# Nanobody variants against a bacterial excisionase

The nanobody covers a patch of the excisionase where a loop meets helical surface, mixing hydrophobic and charged side chains. Structures and changes in binding alike are predictions, not measurements.

Target: MTITYVKLGWVKAKIIEQHKGFTDDALNRMRQTGKIVEGVHWKKVRGVVVYNYEKLDEYFDNDGIAA

Starting nanobody: QVQLQESGGGLVQAGGSLRLSCAASGSISNINIMGWYRQAPGKEREFVAAIERNGITYYADSVKGRFTISRDNAKNTVYLQMNSLKPEDTAVYYCAVVDLGAGGRAYWGQGTQVTVSS

Here is the predicted structure of the unmutated complex.
Amino acid sequence: MTITYVKLGWVKAKIIEQHKGFTDDALNRMRQTGKIVEGVHWKKVRGVVVYNYEKLDEYFDNDGIAA
Amino acid sequence: QVQLQESGGGLVQAGGSLRLSCAASGSISNINIMGWYRQAPGKEREFVAAIERNGITYYADSVKGRFTISRDNAKNTVYLQMNSLKPEDTAVYYCAVVDLGAGGRAYWGQGTQVTVSS
């Protein structure tokens, strides 16, 4: 039996808020100041901002900020 | 307390090449991501390319295949090789870095002008 970790991948801000507790406004400020990087942590898909869940985990783990 | 200095910009003919450099100095801890953005007059700043410490690269669709990002971790320097330049690549190019050792703070350069003439 093999156990494989399943990535959440690119998700909308609501999923980040539900799992990490960061509001859409907080995420927007992080994007505007360059703390989270387009292409790496977030991107636009047909005008909608989505976030790479695993990359945000990496950022927050090093920043030490709890949700 | 990290300072970024861009260089390598200038005037070039369409189809030409330029290589941008950006060196980080000061109180550097853990620069995980280095990247390039650009802004043309009257337009919003747009993402161009980024590179992680481990060498993984990311590109905007508009530059993919023409631009190559690289970094020298020992020198805390990021490079952007720009080939097959087009007039629409004309912009001020900004270097930016994220220092995870500084609480994930982002630092920005003052920009270097790239002008592509037809």

Numbering is sequential along each chain, without an antibody scheme. Mutations are always in the binder, and each variant is compared with its parent sequence, the best design so far.

1. Here Tyr58Asp + Val98Phe + Ala106Pro sharply lowers predicted binding. The parent's Tyr58 rests on target Gly39 and Val40, Val98 on target Lys35, and Ala106 on target Gly34. The variant has no reliable pose, though replacing a ring with a short acid may sacrifice hydrophobic contact.

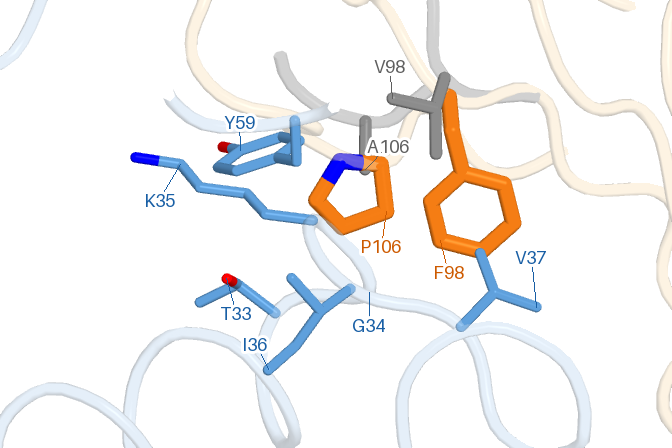
Val98Phe and Ala106Pro overlaid on the parent's pose near target Gly34, Lys35 and Val37, with old side chains gray, new ones orange and target residues blue. The close-ups each come from a single predicted structure, whose polar contacts are dashed; the text counts only contacts that most of the models share.

2. Following Val98Phe + Ala106Leu, predicted binding is essentially unaltered. Phe98 reaches target Val37 and Tyr59, while Leu106 only grazes target Gly34. Binder Tyr37 gains a hydrogen bond to the target's Glu38 backbone, but bonds to target Tyr59 and Thr33 disappear, so gains and losses may cancel.

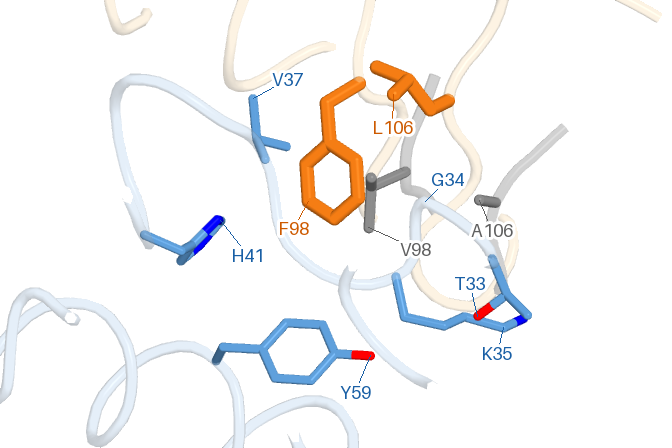
Val98Phe and Ala106Leu near target Gly34, Val37 and Tyr59.

3. Asn30Ser + Tyr58His + Ala106Pro is expected to impair binding. Asn30 has no steady contact to lose, whereas Tyr58 and Ala106 both lie against the target's loop. Without a dependable pose, the cause stays open.

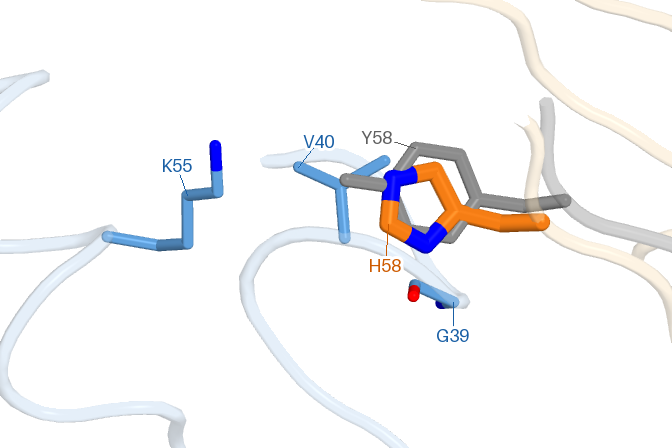
Tyr58His beside target Gly39, Val40 and Lys55.

4. Ile31Phe + Val98Phe + Ala102Tyr is predicted to make the nanobody bind better. Phe31 meets target Asn62 where isoleucine had no steady partner, Phe98 moves from target Lys35 to Val37, and Tyr102 brushes target Ala67. Hydrogen bonds form from binder Tyr37, Tyr58 and Gly103 to target Glu38, Lys55 and Lys35, respectively, while the bond to target Tyr59 goes. The larger rings plausibly cover more surface, and all three mutations are kept.

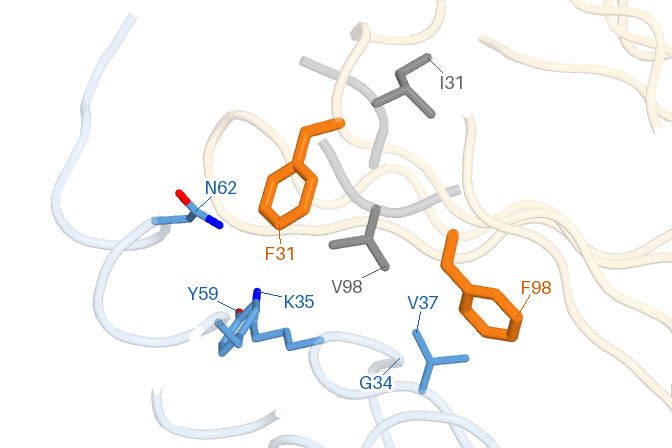
Val98Phe and Ile31Phe near target Val37, Tyr59 and Asn62.

5. Computed affinity after Ile33Leu + Tyr58Asn + Gly103Tyr stands far below the parent's. No credible pose emerges. The mutations may disturb Ile33's fit against target Val37 and Val40, Tyr58's bond to target Lys55, or Gly103's backbone bond to target Lys35.

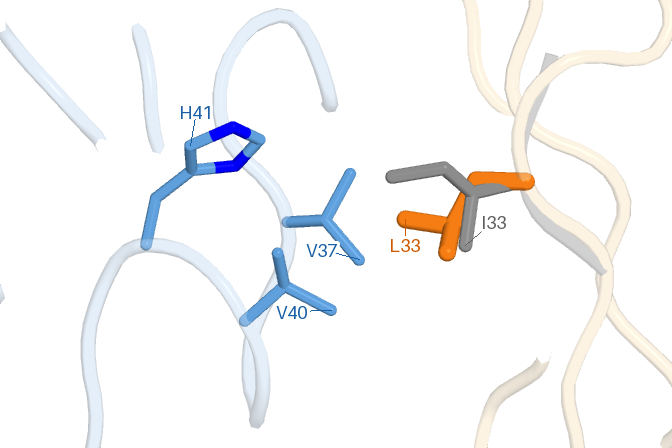
Ile33Leu overlaid on the parent's pose near target Val37, Val40 and His41.

6. Here Tyr58Leu + Tyr102Thr greatly lowers predicted binding. The pose is uncertain, but leucine cannot supply Tyr58's hydrogen bond to target Lys55. Tyr102 only skims target Ala67 in the parent, making position 58 the likelier cause.

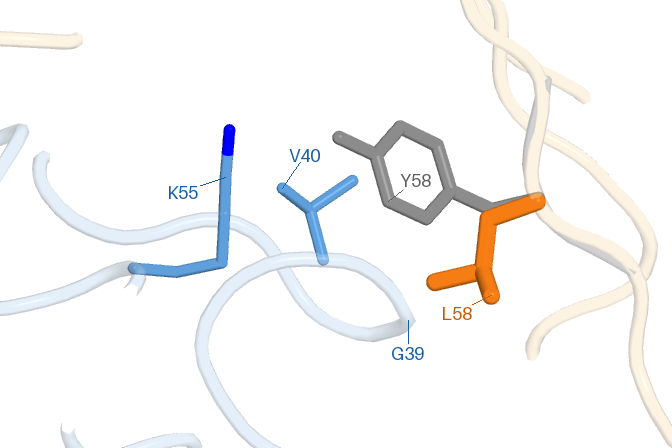
Tyr58Leu overlaid on the parent's pose near target Val40 and Lys55.

7. Following Phe31Gln + Ile33Val + Ala50Asn, predicted binding is reduced. The placement is unreliable. Shortening Ile33 and putting a polar amide at position 50 may weaken hydrophobic contact around target Val40, and the ring against target Asn62 is also removed.

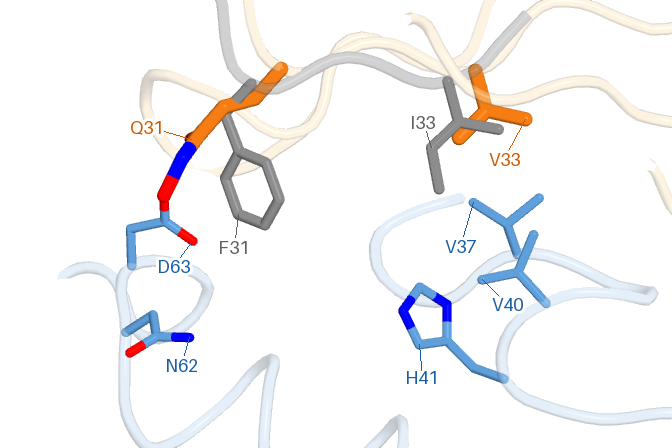
Ile33Val and Phe31Gln near target Val37, Val40 and Asn62.

8. Phe31Tyr + Tyr102Pro is predicted to improve binding. Tyr31 keeps the contact with target Asn62 and adds target Tyr59, a natural partner for an aromatic ring. Pro102 trades a light touch on target Ala67 for one on Asp63 and may stiffen CDR3, although Gly103 loses its bond to target Lys35. Both mutations enter the parent sequence.

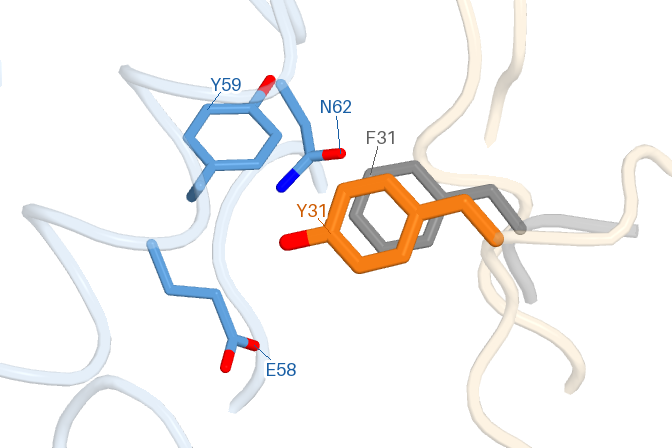
Phe31Tyr beside target Glu58, Tyr59 and Asn62.

9. Phe98Val + Leu100Tyr is predicted to make the nanobody bind much worse. Val98 keeps target Val37 but loses Gly34. Tyr100 stays on target Tyr59 and bonds to the target's Lys35 backbone, yet Tyr31 leaves Tyr59 and Gly104 loses the bond it makes to Lys35 in the parent. The larger side chain may displace its neighbours.

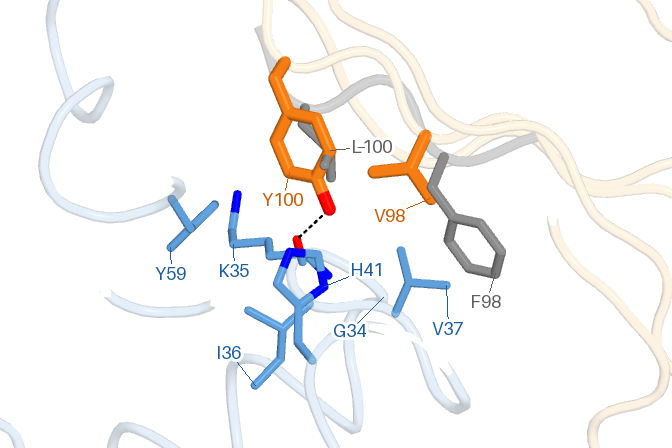
Leu100Tyr and Phe98Val near target Lys35, Val37 and Tyr59.

10. Computed affinity after Tyr31Met + Leu100Met + Gly104Pro stands below the parent's. Met31 only grazes target Asn62, while Met100 adds target Val37. Pro104, which has no backbone NH, rests on target Tyr59 instead of bonding to Lys35. Ile33 also loses target Val37 and Tyr58 its bond to target Lys55, and these losses apparently outweigh the new packing.

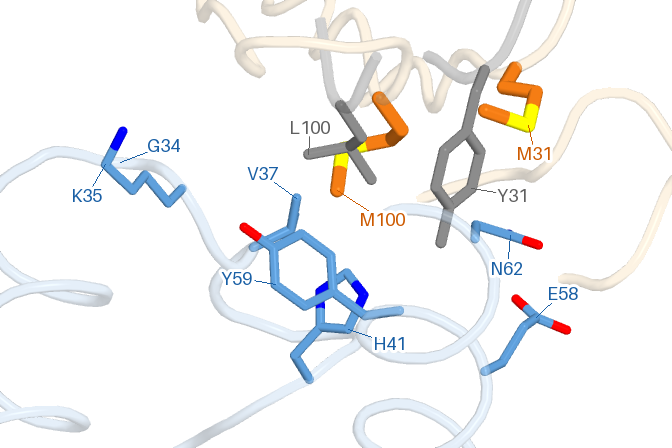
Leu100Met and Tyr31Met near target Val37, Tyr59 and Asn62.

11. Here Ala50Glu + Pro102Tyr + Ala106Arg lowers predicted binding steeply. The parent's Ala50 sits lightly on target Val40, and Ala106 on target Thr33 and Gly34. Long charged side chains may fit poorly there, but no trustworthy pose confirms this.

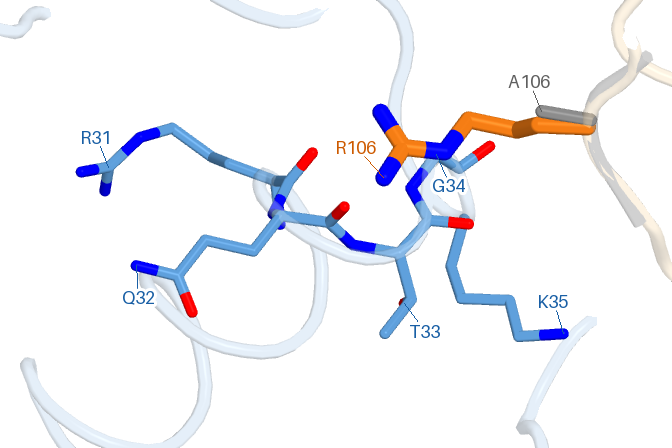
Ala106Arg overlaid on the parent's pose near target Arg31, Thr33 and Gly34.

12. Following Glu52Leu + Leu100Tyr + Gly104Glu, predicted binding is greatly reduced. The pose is unresolved. Leucine removes a possible repulsion from target Glu58, but also the salt bridge to target Lys55. The bulkier residues at 100 and 104 could additionally crowd target Tyr59 and Lys35.

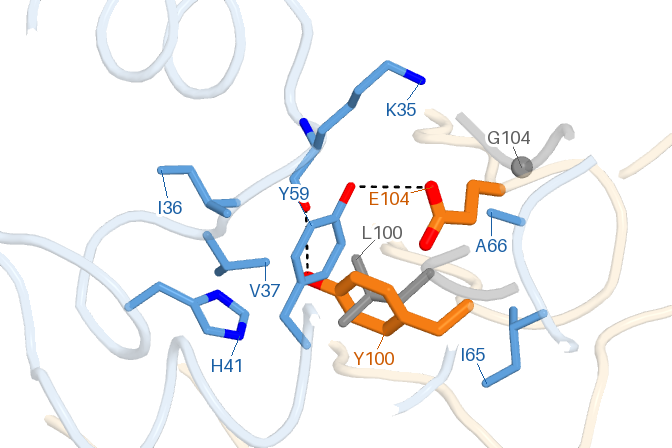
Leu100Tyr and Gly104Glu near target Lys35, Val37 and Tyr59.

13. Tyr31Ile + Glu52Tyr + Arg105Gly is expected to impair binding severely. Arg105 has no steady target contact, so the likelier costs are the missing salt bridge to target Lys55 and the missing ring against target Tyr59 and Asn62. No firm pose is available to check this.

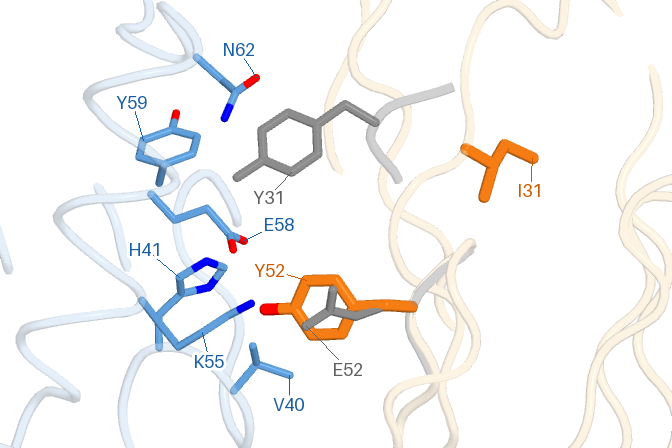
Glu52Tyr and Tyr31Ile overlaid on the parent's pose near target Lys55, Tyr59 and Asn62.

14. Tyr31Phe + Tyr58Ile is predicted to make the nanobody bind worse. Phe31 preserves the contacts with target Tyr59 and Asn62. Ile58 still meets target Val40 but cannot bond to Lys55, and Ile33 slips off target Val37. The visible losses point more toward position 58 than 31.

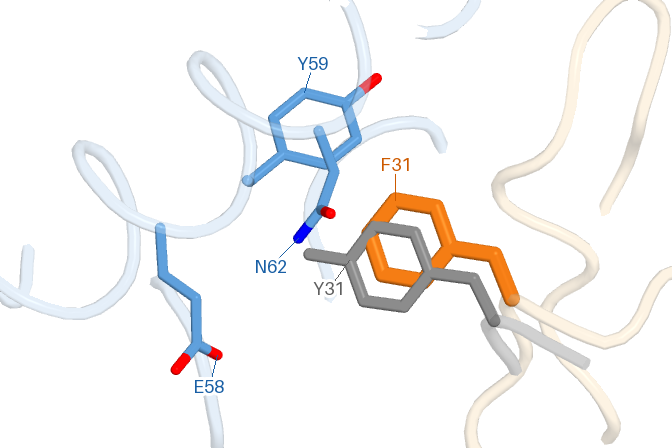
Tyr31Phe beside target Glu58, Tyr59 and Asn62.

15. Computed affinity after Ala50Met + Tyr58Phe + Leu100Trp stands far below the parent's. The variant finds no convincing pose. Phe58 lacks the hydroxyl that reaches target Lys55, and Met50 and Trp100 may be too large beside target Val40 and Tyr59.

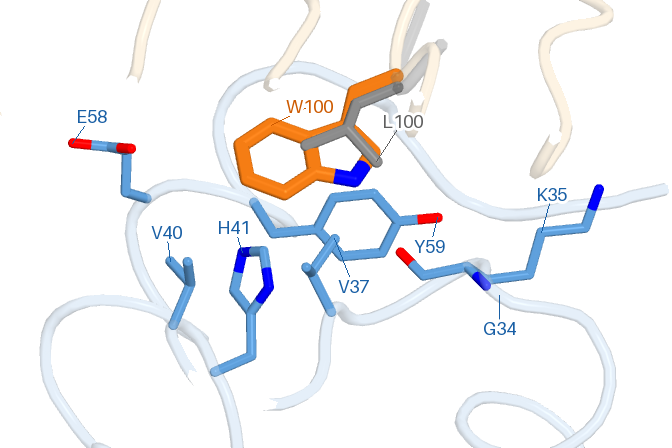
Leu100Trp overlaid on the parent's pose near target Val37, His41 and Tyr59.

16. Here Ile33Phe + Phe98Ile + Ala106Gln strongly lowers predicted binding. Phe33 adds target His41, and Gln106 bonds to the target's Gly34 backbone. Ile98 keeps target Val37 but loses Gly34, and Gly104 loses its bond to target Lys35. With gains as well as losses, the contacts do not explain so large a drop.

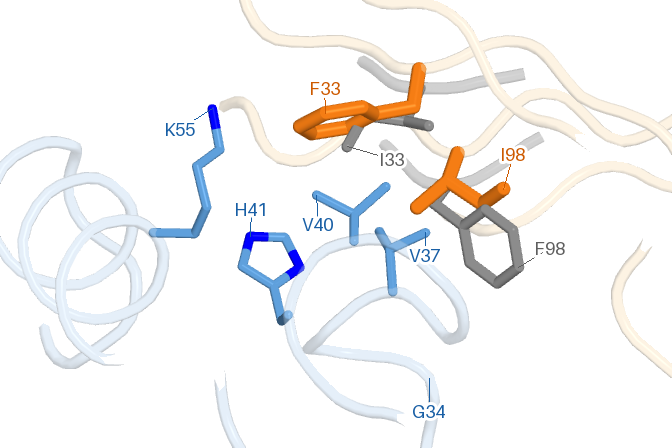
Ile33Phe and Phe98Ile near target Val37, Val40 and His41.

17. Following Asn30Ser + Tyr58His + Ala106Pro, predicted binding is enhanced. Ser30 makes no steady contact, and His58 keeps a ring on target Val40 without bonding to Lys55. Pro106 settles on target Gly34, which alanine only brushes, and may steady CDR3. All three are kept. The same mutations fare worse in variant 3, so their effect seems to depend on the intervening changes at 31, 98 and 102.

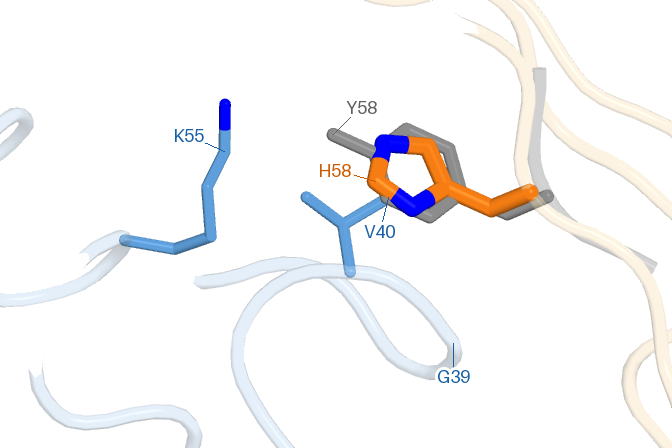
Tyr58His beside target Gly39, Val40 and Lys55.

The best design overall is variant 17, carrying Asn30Ser + Ile31Tyr + Tyr58His + Val98Phe + Ala102Pro + Ala106Pro. It is predicted to bind far better than the start, with moderate confidence in the modelled interface.

Final nanobody: QVQLQESGGGLVQAGGSLRLSCAASGSISSYNIMGWYRQAPGKEREFVAAIERNGITHYADSVKGRFTISRDNAKNTVYLQMNSLKPEDTAVYYCAVFDLGPGGRPYWGQGTQVTVSS

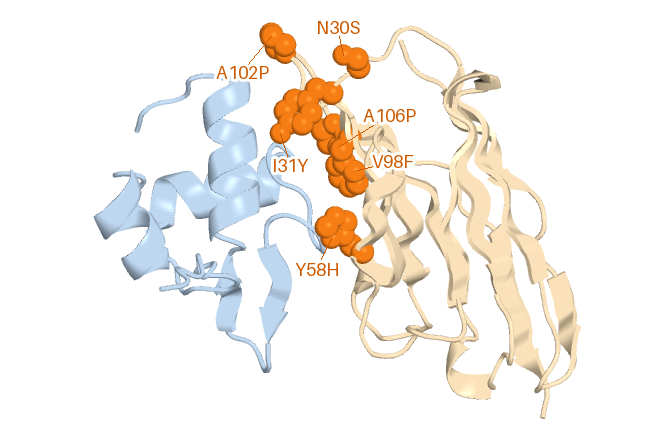
The final complex, with the target pale blue, the binder pale orange and side chains that differ from the start as orange spheres.

The predictions favor hydrophobic and aromatic cover of the target's Gly34–Val40 loop and nearby helix. Binder Ile33 spans target Val37 and Val40, Phe98 meets Val37, and Pro106 rests on Gly34. Framework Tyr37 and Phe47 cover target Glu38. On the helix, the preferred arrangement is an aromatic ring at binder position 31 against target Tyr59 and Asn62, with Leu100 also on Tyr59.

The favored polar anchors are the acid of binder Glu52 paired with target Lys55, and the Gly104 backbone bonded to target Lys35. Position 58 does best with tyrosine or, in the right background, histidine on target Val40, so its bond to Lys55 appears dispensable.

The predictions discourage enlarging binder Ala50 or Leu100, replacing Ile33, Glu52 or Gly104, and shrinking Phe98. Because every variant combines mutations, these preferences for individual positions remain inferences.